The target is a Cro/C1-type HTH DNA-binding domain-containing protein from Bacteroidota.

Target sequence: MTRLGEYLYSKSINQSEIARKTGYSRARINQLCNNEKTRLEAKELYKIFLAIGVNPGEEFNKLYFDVKLSPDTSKKSDSTKNTEGESLA

Starting minibinder sequence: SNLSRRQRRALVSAAINIILRFMAVNPGDGDEEVEEEPEVNRMMRRALRQLGVSKRDLIRYSIIAATIFVQNGVITRRQARRALRYIRRQL

In silico complex, binder last:
Amino acid sequence: MTRLGEYLYSKSINQSEIARKTGYSRARINQLCNNEKTRLEAKELYKIFLAIGVNPGEEFNKLYFDVKLSPDTSKKSDSTKNTEGESLA
Amino acid sequence: SNLSRRQRRALVSAAINIILRFMAVNPGDGDEEVEEEPEVNRMMRRALRQLGVSKRDLIRYSIIAATIFVQNGVITRRQARRALRYIRRQL
Repeated sequence: MTRLGEYLYSKSINQSEIARKTGYSRARINQLCNNEKTRLEAKELYKIFLAIGVNPGEEFNKLYFDVKLSPDTSKKSDSTKNTEGESLA
Repeated sequence: SNLSRRQRRALVSAAINIILRFMAVNPGDGDEEVEEEPEVNRMMRRALRQLGVSKRDLIRYSIIAATIFVQNGVITRRQARRALRYIRRQL
């Protein structure tokens, strides 16, 4: 199960409801929830979070920053102190 | 800048929202010029006002958010560069 899939499952959110509200196919929603190789695109994430009535910035912060990354990467992350502009400068 | 822990957390969330909104409206990753996005601009101004942070801080945290999006495969490196170019230009 993907991070999105775990999130939706923990919130007891119905994938069919998300498909209806976003206009994405049920197959696409299922793929996003279950296939670890599937790329979750930013517009899909945004529309899904809006469809379930949550603030995307706050929920994405919980989803990705809380688990894989310090919420304050500028302080904890010596390995990322030089990457602030490295990959994107 | 000496941002509080609460300010940093809120700034990260605001930067995430700004980038997500930008990408929802501008999903391409090519060289095409991005037109004005009034809602994205309003979100940036609101974040500066509500959080009391500098333009430099917002740009810094947008870079952090975009980096995390790329690391997690949510956007490509080219998409991130395009979004950050827009943000830098508008601020």

Every structure here, and every rise, fall or tie in binding, is a computational estimate rather than a measurement.

Q: What happens to affinity when S13T and I16F enter the binder's first helix together?

A: Predicted affinity falls. Binder Ser13 starts out hydrogen bonded to target Asn61, while binder Ile16 rests against target Gly57, Phe60, Asn61 and Phe65. The candidate cannot be placed reliably on the target, and we cannot blame either swap alone.

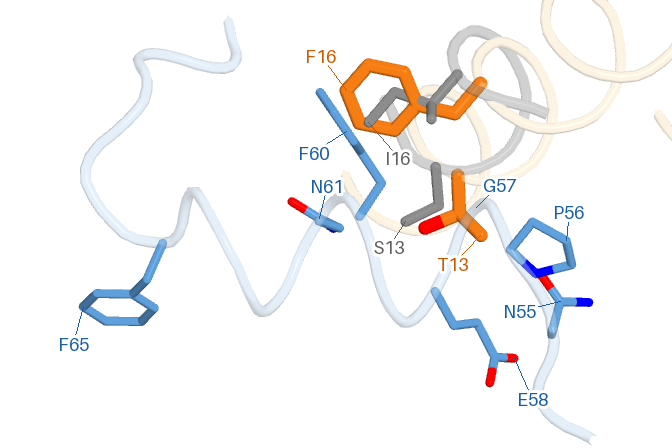
S13T and I16F near target Gly57, Phe60, Asn61 and Phe65, with old side chains gray, new ones orange and target residues blue. Each close-up shows one of several predicted models, with close polar atoms joined by dashes; the discussion ignores those that don't recur across predictions.

Q: Consider S13G with Q79D, in helix 4. Does the pair raise, lower or preserve binding?

A: Lowers it, by prediction, and leaves the binding position uncertain. Glycine removes the hydroxyl beside target Asn61 and tends to loosen helices. That may be the cost, but binder Gln79, which grazes target Arg39, changes too.

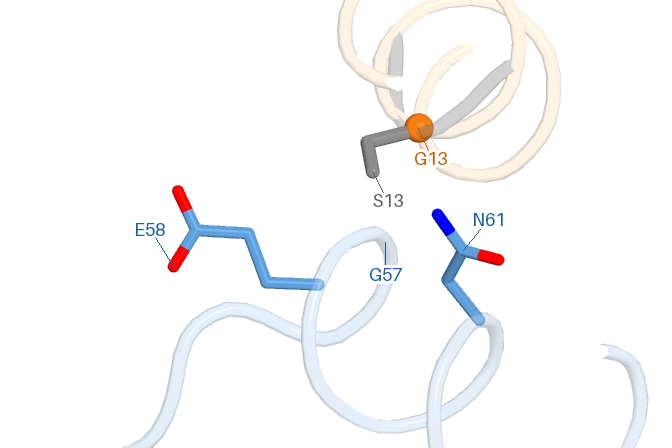
S13G overlaid on the earlier pose, beside target Gly57, Glu58 and Asn61.

Q: How does F69W, in helix 3, stack up against the working design, still our starting sequence?

A: Behind it in predicted binding. Binder Phe69 leans on target Phe60, ring against ring. Tryptophan's larger ring may not fit there, though without a trustworthy model of the complex this remains an inference.

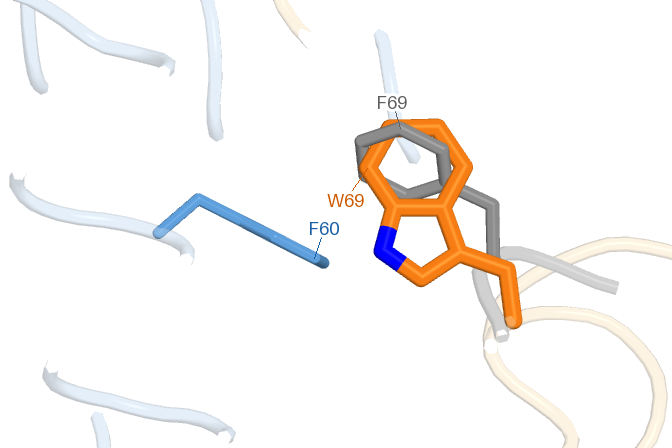
F69W beside target Phe60.

Q: What happens to affinity with R88K, in helix 4?

A: Computed affinity holds about steady. The swap keeps a positive charge, and neither side chain makes lasting contact with the target, so a tie makes sense. Binder Arg88 stays.

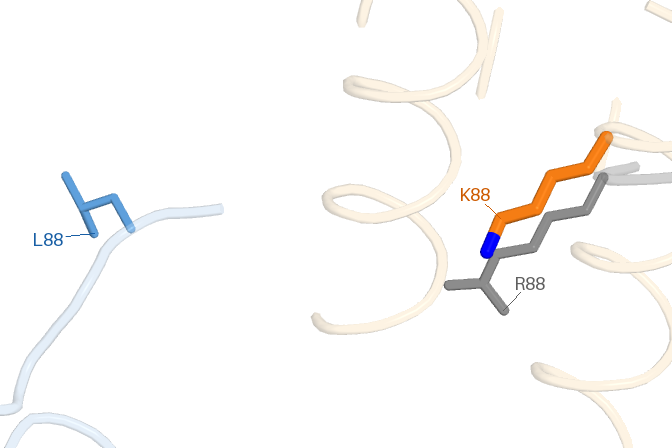
R88K shown with target Leu88.

Q: Consider V74F, in the loop between helices 3 and 4. Does it raise, lower or preserve binding?

A: Raises it, in the prediction. Binder Val74 touches target Ala42 and Phe60, and shares a backbone hydrogen bond with Ala42. Phenylalanine keeps all this and also reaches target Leu40 and Tyr64, apparently filling a hydrophobic patch more fully. The binder shifts, and its Gly73 backbone gains a hydrogen bond to target Arg39. We carry V74F forward.

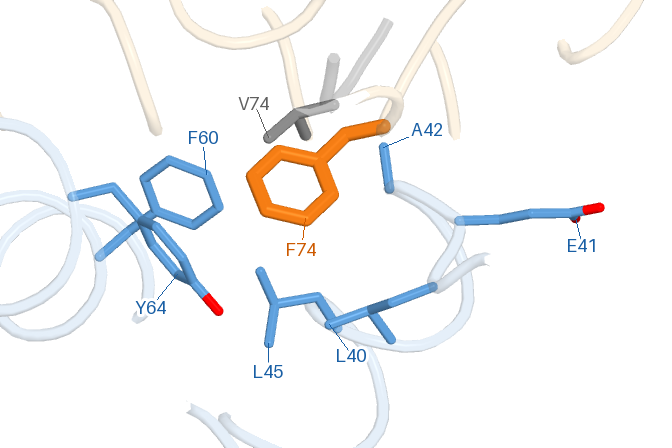
V74F among target Leu40, Ala42, Phe60 and Tyr64.

Q: How does I16F alone compare with this new working design?

A: Roughly level in predicted binding. The ring keeps isoleucine's contacts with target Gly57, Phe60 and Asn61 but loses Phe65. Elsewhere, binder Ile68 meets target Phe60, and binder Phe74 meets target Leu45. The extra bulk seems tolerated without reward, so we keep Ile16.

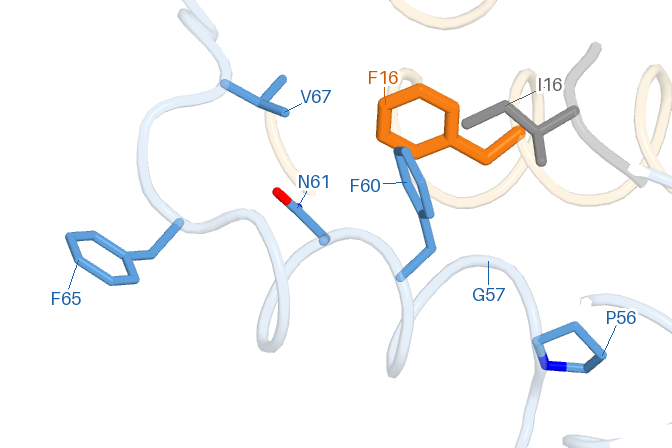
I16F near target Gly57, Phe60, Asn61 and Phe65.

Q: What happens to affinity when L20M is introduced into helix 1?

A: Predicted affinity rises sharply. Binder Leu20 touches target Ala42, Tyr46 and Pro56; methionine gives up Ala42 but adds target Leu45 and Phe49. Its longer, unbranched chain plausibly threads farther among these nonpolar groups. L20M joins the working design.

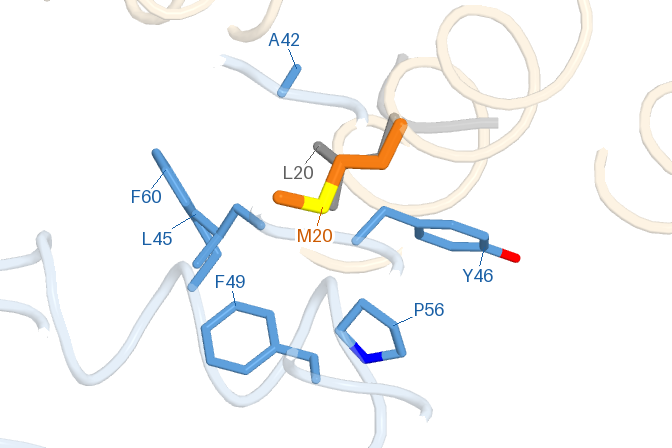
L20M among target Ala42, Leu45, Tyr46, Phe49 and Pro56.

Q: Consider I75M, in the binder's loop. Does binding go up, go down or stay put?

A: Modelled binding goes down. Isoleucine only brushes target Ala42, and methionine only brushes target Arg39. Binder Met20 loses target Pro56, but contacts appear elsewhere, so the structure offers no clear explanation. Ile75 remains in the binder.

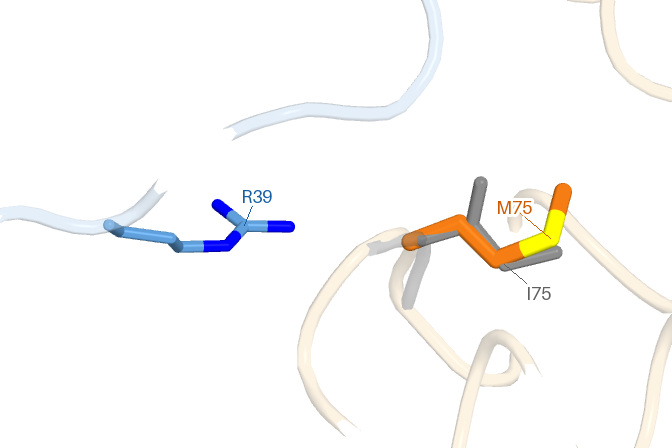
I75M near target Arg39, with the old binder overlaid on the new pose.

Q: How does a candidate pairing I16F with N72L, in helix 3, stack up?

A: About level, as computed. Binder Phe16 adds target Asn61 and Phe65 to the contacts that isoleucine now makes with Gly57 and Phe60. Binder Leu72 skims target Phe60 and Tyr64, where asparagine has no steady partner. Losses may offset this: binder Met20 leaves target Leu45, and binder Phe69 leaves target Ala42. Neither swap is kept.

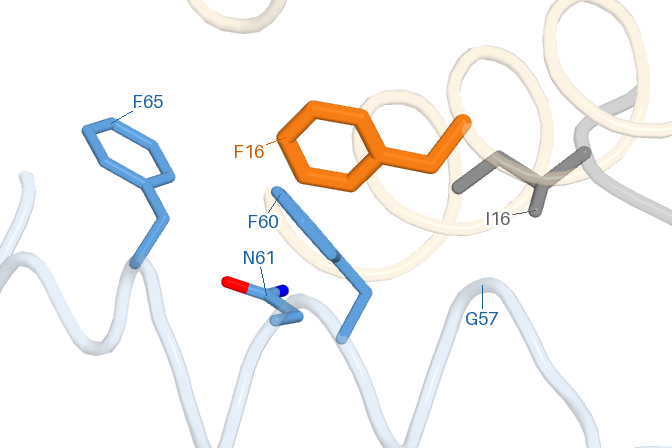
I16F beside target Gly57, Phe60, Asn61 and Phe65.

Q: What does S13N, in helix 1, do to affinity?

A: Predicted affinity falls. Like serine, asparagine touches target Glu58 and hydrogen bonds to target Asn61, and it even adds target Gly57. These contacts do not explain the loss, a reminder that touching more need not help. Serine stays.

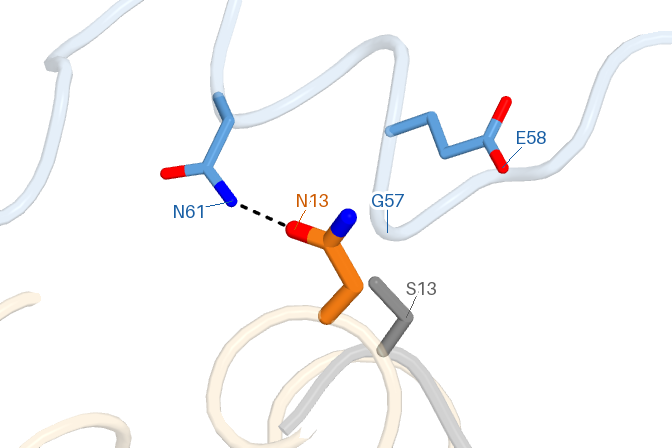
S13N beside target Gly57, Glu58 and Asn61.

Q: Consider R21V with A24V, farther along helix 1. Do they raise, lower or preserve binding?

A: They are predicted to raise it. Both positions lie against target Tyr46 before and after, and binder Val24 also reaches target Lys43. Compact nonpolar side chains may suit the tyrosine ring and the lysine's hydrocarbon stem. The binder also shifts, parting its Met20 from target Pro56 and its Met23 from target Ala42. We keep both swaps without knowing how to divide the credit.

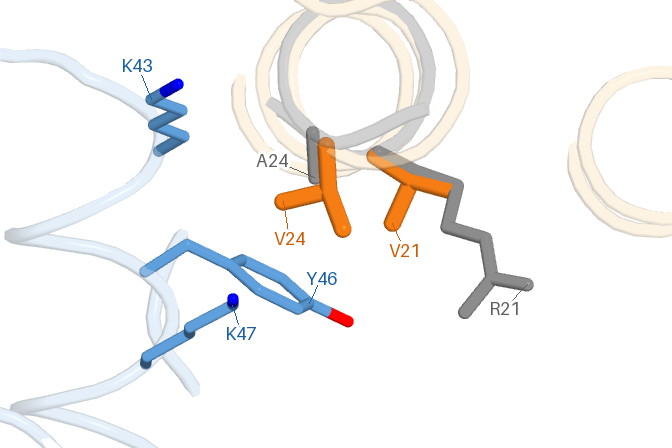
R21V and A24V near target Lys43, Tyr46 and Lys47, with the old binder overlaid on the new pose.

Q: How does F69Y with R77K, in helix 4, fare against the working design?

A: Far behind in predicted binding, with no dependable placement on the target. Binder Phe69 sits against target Ala42 and Phe60, while binder Arg77 has no consistent contact. We might suspect the cost of burying tyrosine's hydroxyl among nonpolar neighbors, but this candidate does not isolate it.

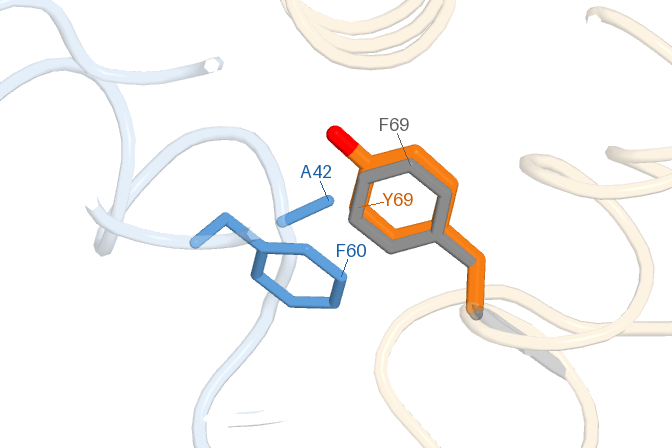
F69Y overlaid on the earlier pose, beside target Ala42 and Phe60.

Q: What happens to affinity when helix 1 takes N17Y?

A: Computed affinity falls. Binder Asn17 hydrogen bonds to target Asn55 and the backbone of target Gly57. Tyrosine instead lies against target Tyr46, Asn55 and Pro56, and the binder moves, bringing its Met20 to target Phe49 and Pro56. The added packing apparently cannot repay the lost hydrogen bonds, and we keep asparagine.

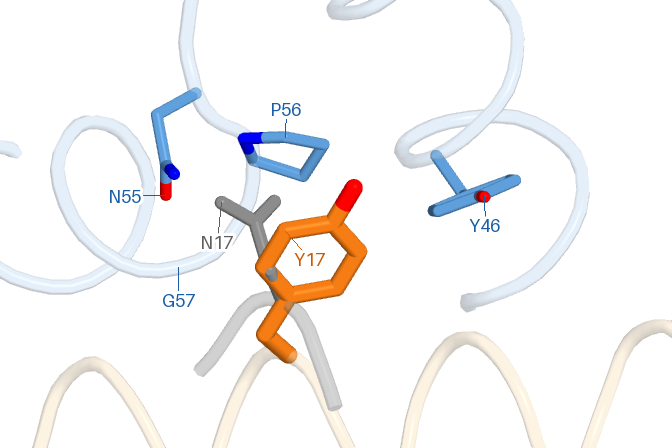
N17Y near target Tyr46, Asn55, Pro56 and Gly57.

Q: Consider V12L, also in helix 1. Does it strengthen, weaken or preserve binding?

A: Strengthens it, by prediction. Both side chains touch target Asn61 and Phe65, so no new partner explains the gain. Leucine's longer reach may give a closer fit as the binder resettles. V12L is carried forward.

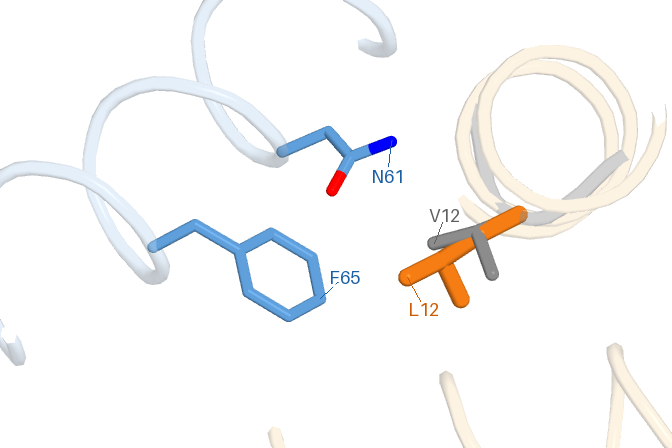
V12L beside target Asn61 and Phe65, with the old binder overlaid on the new pose.

Q: How does F74R, back in the loop, stack up?

A: Far behind in modelled binding. Binder Phe74 now nestles among target Leu40, Ala42, Leu45, Phe60 and Tyr64. A charged group is probably unwelcome in that greasy patch, although the arginine candidate yields no reliable structure to inspect.

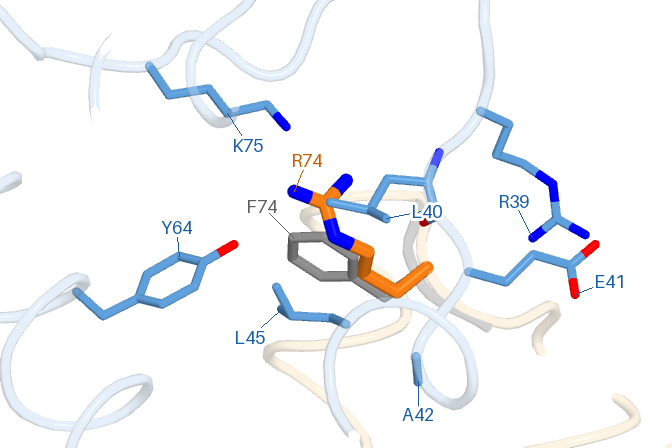
F74R overlaid on the earlier pose, near target Leu40, Ala42, Leu45 and Tyr64.

Q: What happens to affinity when F74V restores the starting residue?

A: Predicted affinity falls steeply. Valine retains target Leu40 and Ala42, including the backbone hydrogen bond, but loses target Leu45, Phe60 and Tyr64. Binder Phe69 also loses target Ala42. Being nonpolar seems insufficient here without the size to span the patch.

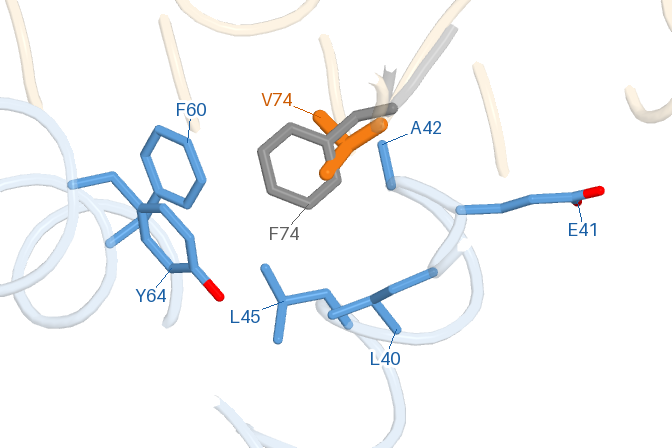
F74V among target Leu40, Ala42, Leu45, Phe60 and Tyr64.

The best design of the series carries V12L, L20M, R21V, A24V and V74F, and is predicted to bind far better than the start.

Final sequence: SNLSRRQRRALLSAAINIIMVFMVVNPGDGDEEVEEEPEVNRMMRRALRQLGVSKRDLIRYSIIAATIFVQNGFITRRQARRALRYIRRQL

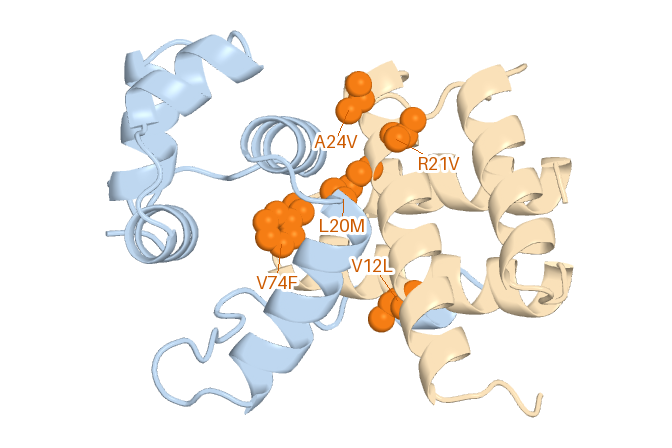
The final complex, with the target pale blue, the binder pale orange and side chains that differ from the start as orange spheres.

So what does this target want from a binder? The predictions favor a large nonpolar ring at binder position 74, covering target Leu40, Ala42, Leu45, Phe60 and Tyr64, supported by binder Phe69. Along helix 1, they favor flexible methionine at 20 and the valine pair at 21 and 24 around target Tyr46, plus leucine at 12 against target Phe65. Position 16 accepts isoleucine or phenylalanine. The small polar binder residues Ser13 and Asn17 supply hydrogen bonds, the first to target Asn61 and the second to target Asn55 and Gly57.

The predictions argue against arginine or valine at binder position 74, tryptophan at 69, tyrosine at 17, asparagine at 13 and methionine at 75. Threonine or glycine at 13 and tyrosine at 69 are also suspect, though each appears only alongside another swap.